# Minibinder substitutions against a biotin carboxyl carrier protein

A phenylalanine on a strand, flanked by proline-containing loops, marks the binding site on the target, the biotin carboxyl carrier protein of acetyl-CoA carboxylase from Myxococcota. Every structure and binding effect described here is computed, not measured.

Target sequence: MSASIEALLSGEEIRAPEPGFFRLLVAADHLVAPGDTIGELEVLGRTIKITAPRITGLVKLVPGPALARRPVAYGEPLFRVATDLAIASAGAAAASQTSAAAEHGLVFRAPTSGRFYGRPTPDKPAFVSVGAEIGAGTTVCLLEVMKTFHRVTYGGHDVPPRAKVREVLVADGADVNQGDALLALEPIA

Starting binder sequence: HPSEKEVREYLAEQKEIPRREYREYFRSQSPGGVVDEEAFERVMMKAFNKMARSLRERLEERRRQ

The predicted pose of the binder on its target:
Amino acid sequence: MSASIEALLSGEEIRAPEPGFFRLLVAADHLVAPGDTIGELEVLGRTIKITAPRITGLVKLVPGPALARRPVAYGEPLFRVATDLAIASAGAAAASQTSAAAEHGLVFRAPTSGRFYGRPTPDKPAFVSVGAEIGAGTTVCLLEVMKTFHRVTYGGHDVPPRAKVREVLVADGADVNQGDALLALEPIA
Amino acid sequence: HPSEKEVREYLAEQKEIPRREYREYFRSQSPGGVVDEEAFERVMMKAFNKMARSLRERLEERRRQ
């Protein structure tokens, strides 16, 4: 029953749909999809949830006190959304790789945020299993983004061309962020 | 739907609240944790006044409908 209002969109810039005191509820590099709650606006004693407009991509913060509760005018920039997922994926993967590598060794990471599914349907076998050898182009999972399933294939600069799956690190139906480790890998010669 | 009196009272009350959140931000950005009070006050009041002006303009637009 809480009120909500969709933010304004100008190119890749999310802007305030009403004046008030804005609080950001999503972190840098978090995936945003249309309809997601991205913040709250307090005005005239009421709190209104702000939802994402028709844009999909990763949150990029603007300079200033973006994370503090702050006064904003109508149409004032709130944050940007990077829609070039390949460039944003490379940046997020680099940042996440250091901490995940220390924890799991060699890993294959999520190229985007979404809901993880390791099998094509509940009745089918998983795309990959522990002990399987995988290479470039092997389907690893589906990621559900905005109610659309996207096929994720093995590859990228951060992994060897072929590897053996040591562990599947995420359960079906779990939400993942870009750069989260999905598979622990063993290298192959 | 809010009256001009309600808006005026709301804005007068809200002048103090942003200071706490903005002051913490400014402290985190300042060398040695020391806040330049004049710069802080200028930035804070500019942002608040811009929001307040925008609020009055949006409410006036709705009244014309």
């Amino acid at each position: 029953m809480s009120a909500s209002i969709e933010a304004l969109l100008s190119g890749e810039e999310i802007r305030a749909p009403e004046p008030g005191f804005f609080r950001l509820l999503v972190a840098a590099d978090h995936l945003v999809a249309p309809g997601d709650t991205i913040g709250e606006l307090e005005v005239l004693g009421r709190t209104i949830k702000i939802t994402a407009p028709r844009i999909t991509g990763l949150v990029k913060l603007v300079p200033g006190p973006a994370l503090a509760r702050r006064p904003v005018a109508y149409g004032e920039p709130l944050f940007r959304v990077a829609t070039d997922l390949a460039i944003a994926s490379a940046g997020a993967a680099a940042a996440s790789q250091t901490s995940a590598a220390a924890e799991h060794g060699l890993v294959f990471r999520a190229p985007t945020s979404g809901r993880f599914y390791g099998r094509p349907t509940p009745d089918k076998p998983a795309f990959v299993s522990v002990g399987a050898e995988i290479g470039a182009g092997t389907t690893v999972c589906l990621l559900e983004v905005m109610k659309t399933f996207h096929r994720v294939t093995y590859g990228g600069h951060d992994v060897p061309p072929r590897a053996k799956v040591r562990e599947v690190l995420v359960a079906d139906g779990a939400d993942v962020n870009q750069g989260d480790a999905l598979l622990a890998l063993e290298p192959i010669a | 739907h809010p009256s001009e009196k309600e808006v005026r009272e709301y804005l007068a009350e809200q002048k103090e609240i942003p200071r706490r959140e903005y002051r913490e931000y400014f402290r985190s950005q300042s060398p040695g944790g020391v806040v330049d009070e004049e710069a802080f006050e200028r930035v804070m009041m500019k942002a608040f006044n811009k929001m307040a002006r925008s609020l009055r303009e949006r409410l006036e637009e709705r009244r014309r409908q």

The 65-residue minibinder meets the target's F21 and neighboring loops mainly through two helices. All substitutions are in the binder, and each variant is compared with the parent sequence, the best design up to that point.

## V7I, S54W and R58I

V7 grazes target L44. On helix 2, S54 rests against target P19 and A73 and hydrogen-bonds to the Y74 backbone, while R58 forms a salt bridge with target E18 and touches P19 and Y74. The binder bearing all three substitutions is predicted to bind far worse than the parent sequence.

No reliable pose emerges. Tryptophan may crowd the serine's site, and isoleucine cannot form a salt bridge, but these effects cannot be separated.

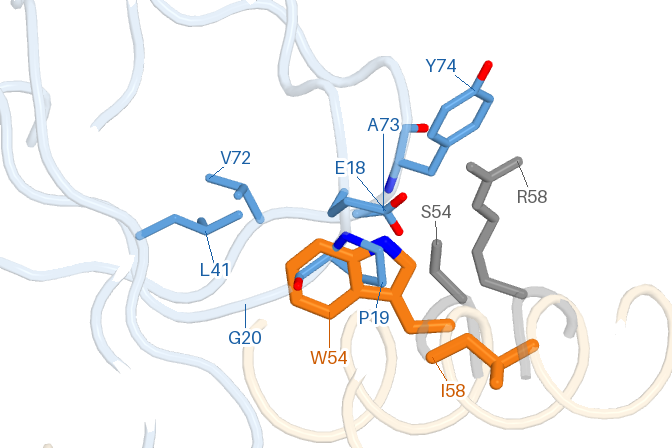
S54W and R58I near target E18, P19, A73 and Y74, overlaid on the earlier pose, with old side chains gray, new ones orange and target residues blue. These views use one predicted model apiece and draw its polar contacts as dashes; some don't hold up in repeat predictions, and the text doesn't count them.

## Y25R and R58S

Y25, on helix 1, lies against target G64 and P65 and hydrogen-bonds to the G64 backbone; R58 pairs with target E18. By the model's reckoning, this variant binds about as well as the parent sequence, which is retained.

The pose shifts, R25 only brushes target A68 and R69, and S58 has no stable partner. The contacts do not explain why these losses are tolerated.

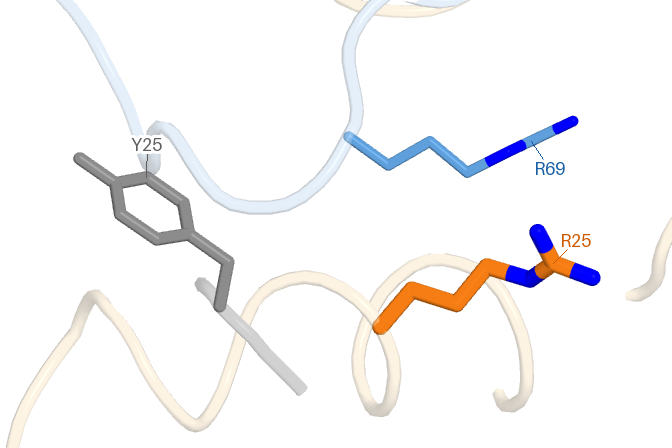
Y25R near target R69, with the old binder overlaid on the new pose.

## M51W and S54N

M51, on helix 2, fills a patch formed by target P19, G20, F21, P71 and V72, beside the backbone hydrogen bond made by S54. These substitutions are expected to weaken binding greatly.

The complex cannot be modeled with confidence. Enlarging both neighbors may overfill this part of the interface.

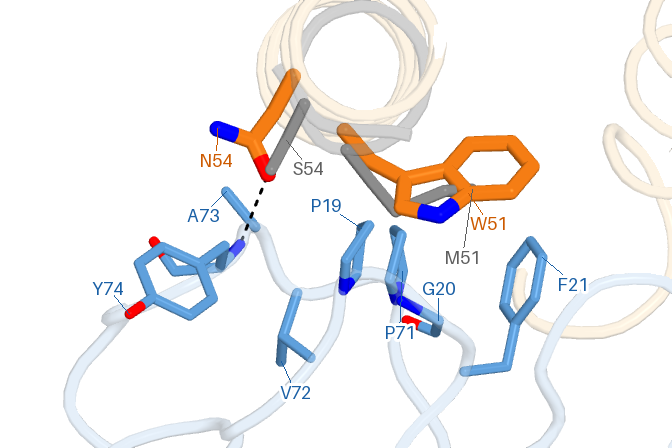
M51W and S54N beside target P19, F21, P71 and Y74.

## E21Y and S54Y

Binder E21, on helix 1, skims target A68 and R69, and S54 bonds to the target's Y74 backbone. Modeling suggests that the binder loses much of its affinity upon these substitutions.

Again there is no dependable pose. Replacement of S54, shared by every large loss so far, is the likelier cause.

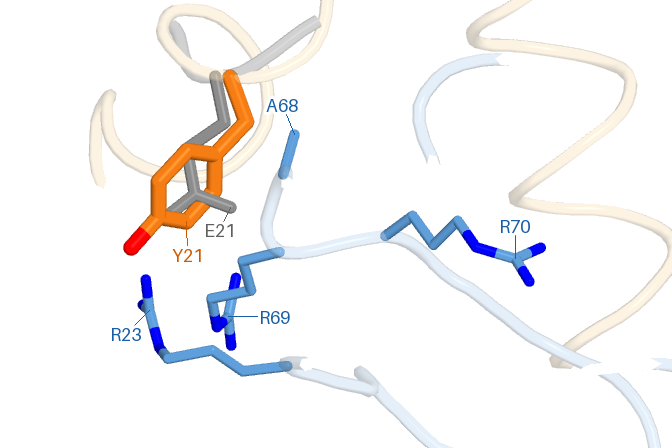
E21Y near target A68, R69 and R70, overlaid on the earlier pose.

## R8E and M51F

R8, on helix 1, has no stable target contact, whereas M51 covers the patch around target F21. With this pair, predicted binding improves, and the variant becomes the parent sequence.

F51 touches the same residues as methionine and E8 stays off the target, while binder Y10 loses contact with target E42. A rigid ring plausibly suits the prolines and phenylalanine of this patch, although the charge reversal may also contribute.

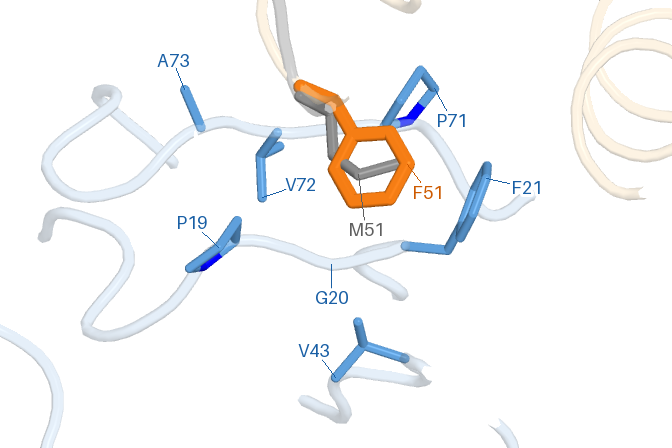
M51F among target P19, G20, F21, P71 and V72.

## A47N and S54H

A47, on helix 2, lightly touches target P71, and S54 sits between target P19 and A73. The binder bearing these substitutions is predicted to hold the target far less well than the parent sequence.

No convincing pose is found. Histidine can form hydrogen bonds, but its ring probably cannot reproduce serine's short reach to the backbone.

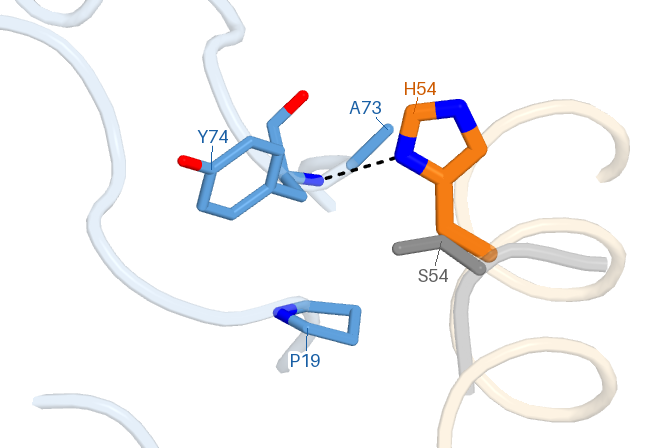
S54H beside target P19, A73 and Y74.

## Y10W and P18V

Both positions are on helix 1. Y10 contacts target V43 and L44 and hydrogen-bonds to the L44 backbone; binder P18 rests on target F21. The model rates this variant a much stronger binder, and it becomes the parent sequence.

W10 gives up the hydrogen bond but reaches target F21, which V18 also touches. Binder Q14 gains a hydrogen bond to target R69, and binder Y22 and Y25 reach target L67 and A66, respectively, although some other contacts lapse. Removing proline may let the helix seat better, and the larger ring may add nonpolar contact; neither effect is isolated.

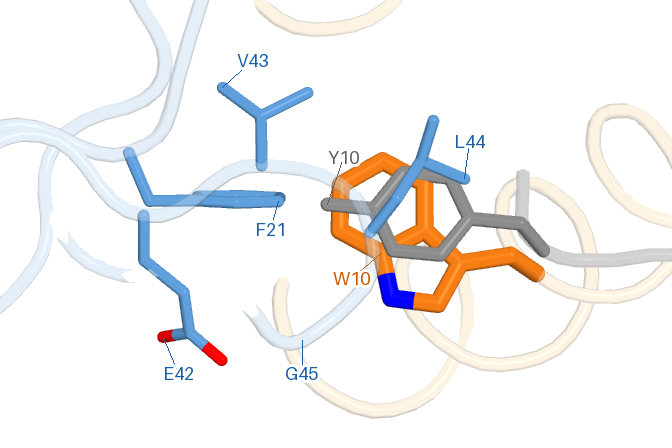
Y10W beside target F21, V43 and L44.

## Y22H, L55I and L59A

Y22, on helix 1, spans target P65, L67 and P71. On helix 2, L55 contacts target P19 and L59 grazes L44. The expectation is that these substitutions weaken binding.

H22 no longer reaches P65, A59 leaves the target, and I55 keeps P19 while binder F51 loses it. Reduced nonpolar coverage is a likely explanation.

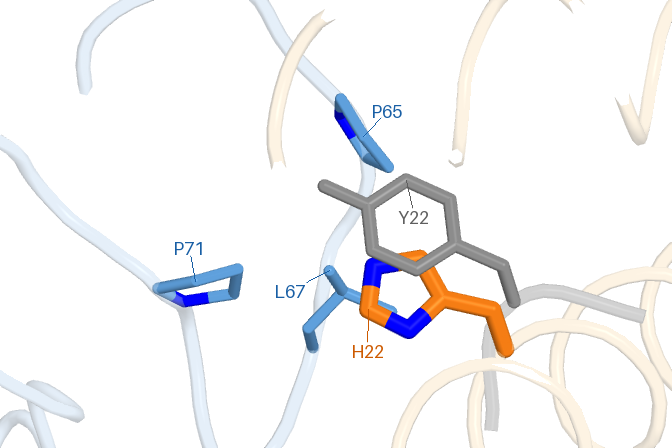
Y22H beside target P65, L67 and P71.

## V18I and Y25L

V18 touches target F21, and Y25 lies along target P65, A66 and L67. In the model, the binder loses affinity upon these substitutions.

I18 adds contact with target R69 and binder F48 regains target F21, but L25 retains only L67. In this pose, tyrosine's broad ring seems to cover the loop better than leucine does.

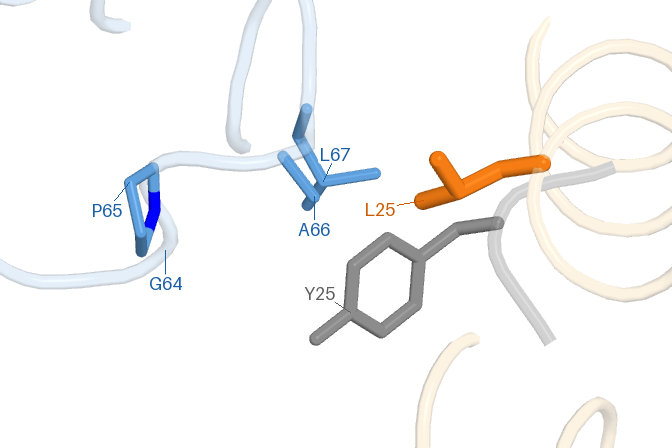
Y25L beside target P65, A66 and L67.

## Y25I and S54Y

Y25 covers the target's P65–L67 loop, and S54 bonds to its Y74 backbone. Predicted binding suffers severely with these substitutions.

I25 reaches only L67. Y54 lies against target P19, A73 and Y74 without the hydrogen bond, and binder E21 loses its salt bridge to target R69. Added packing at position 54 apparently cannot offset these losses.

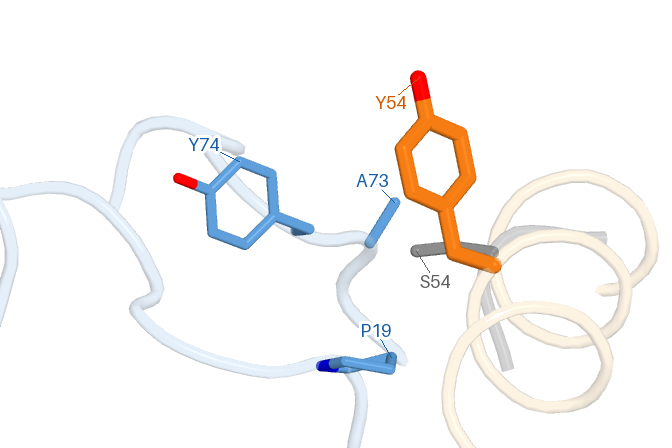
S54Y beside target P19, A73 and Y74.

## W10Y, F40M and F51Y

W10 contacts target F21, V43 and L44, F40 on helix 2 has no steady partner on the target, and F51 occupies the central patch. The binder bearing these substitutions is predicted to bind better than the parent sequence and replaces it.

The restored Y10 touches L44 and now hydrogen-bonds to the target's G45 backbone. Y51 keeps the contacts of phenylalanine, M40 stays off the target, and binder L55 gains L44 as binder P2 loses it. The new hydrogen bond may help, but no single substitution can be credited.

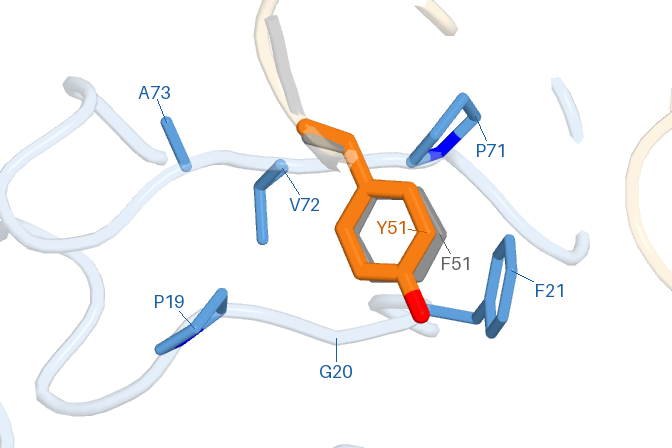
F51Y among target P19, G20, F21, P71 and V72.

## Y10R and L59I

Y10 engages target L44 and the G45 backbone, while L59 skims L44. By the model's estimate, this variant is a far weaker binder than the parent sequence.

I59 behaves like leucine, and R10 keeps L44 but loses the hydrogen bond. Binder Q14 and E21 also lose contacts with target R69. Since tryptophan is tolerated at position 10 without that bond, the missing ring or added charge may matter more.

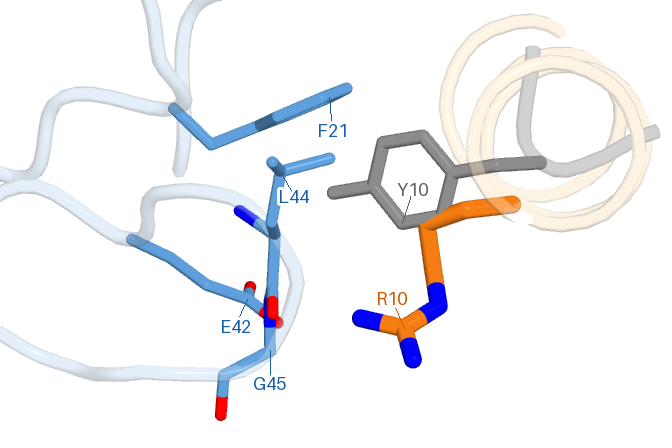
Y10R near target E42, L44 and G45.

## I17L, Y22H and S54V

I17, on helix 1, brushes target R69, Y22 contacts target L67 and P71, and S54 bonds to the Y74 backbone. These substitutions are expected to weaken binding sharply.

The model settles on no reliable pose. Y22H appeared earlier in a milder loss, which casts suspicion on valine: it is small but branched and lacks a hydroxyl.

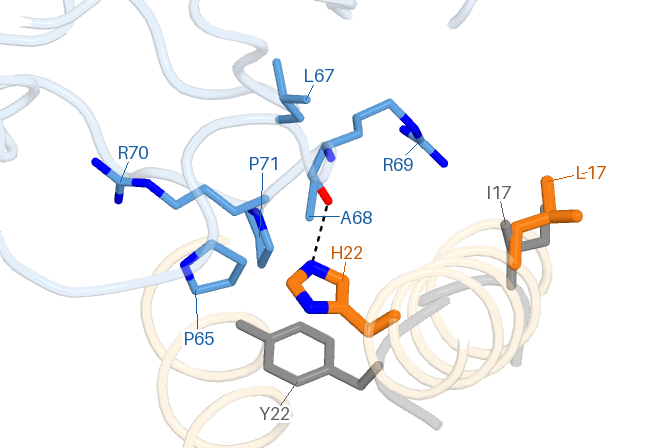
Y22H and I17L near target L67, R69 and P71.

## A12E and R58W

A12, on helix 1, makes no lasting target contact; R58 pairs with target E18 and touches P19 and Y74. Modeling suggests that the binder roughly retains its affinity, and the parent sequence is kept.

E12 stays off the target, W58 lies against target E18, P19 and V43, and binder Y10 loses its bond to G45. Since serine is also tolerated at position 58, this salt bridge appears dispensable.

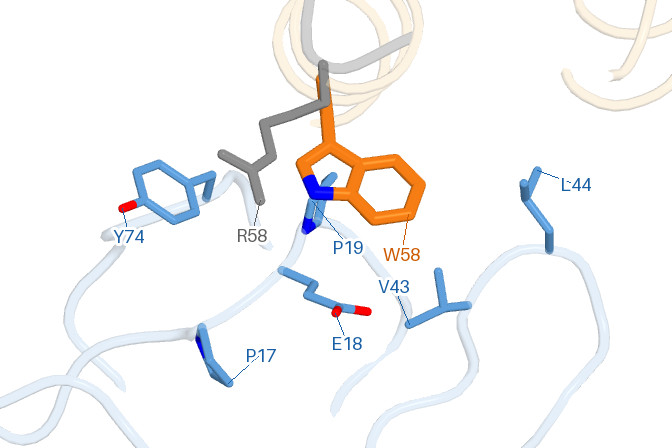
R58W beside target E18, P19 and V43.

## E21F, K50P and R62E

Binder E21 forms a salt bridge with target R69. On helix 2, K50 contacts target A73 and R62 pairs with target E18. With these substitutions, computed binding falls steeply.

The new phenylalanine still touches R69, but both salt bridges disappear, and P50 scarcely reaches A73. Proline may also distort the helix, and E62 may be repelled by E18.

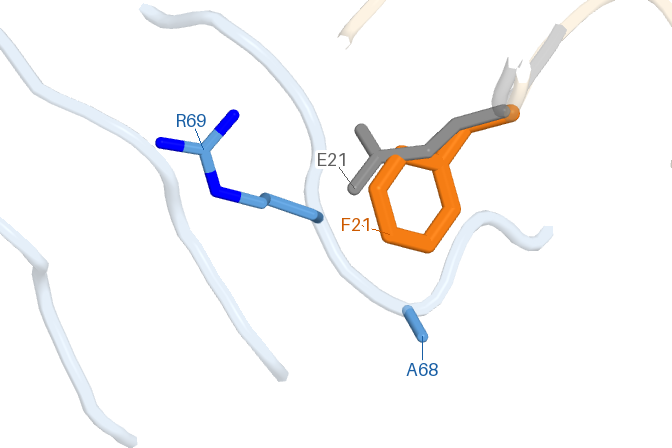
Binder E21F beside target A68 and R69.

## The resulting design

The best design is the W10Y, F40M and F51Y variant, which differs from the start by R8E, P18V, F40M and M51Y. It is predicted to bind far better than the starting binder, with a confidently modeled interface.

Final sequence: HPSEKEVEEYLAEQKEIVRREYREYFRSQSPGGVVDEEAMERVMMKAFNKYARSLRERLEERRRQ

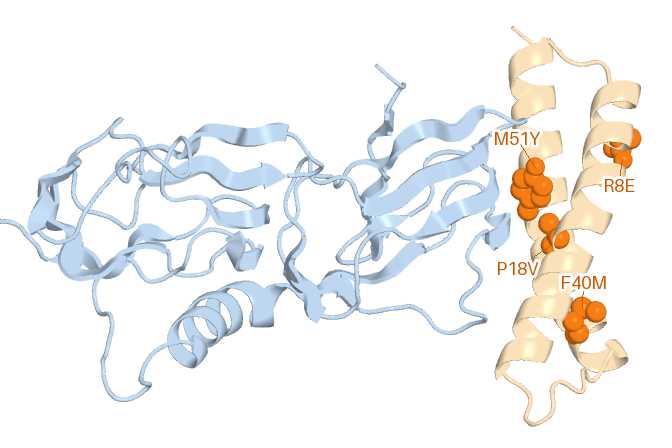
The final complex, with the target pale blue, the binder pale orange and side chains that differ from the start as orange spheres.

## What the predictions favor

On helix 2, the predictions favor phenylalanine or tyrosine at binder position 51, over target P19, G20, F21, P71 and V72. They also favor serine at 54, bonded to the target's Y74 backbone. Every variant replacing that serine fares far worse, although each carries other substitutions.

On helix 1, they favor an aromatic residue at 10 against target L44, valine at 18 against target F21, and tyrosines at 22 and 25 along the target's P65–P71 segment. Binder Q14 and E21 supply polar partners for target R69, and R62 pairs with target E18, whereas position 58 accepts varied side chains.

On the evidence of combined substitutions, the changes to avoid are larger or branched residues at 54, arginine at 10, histidine at 22, aliphatic residues at 25, and proline at 50 together with loss of the salt bridges at 21 and 62.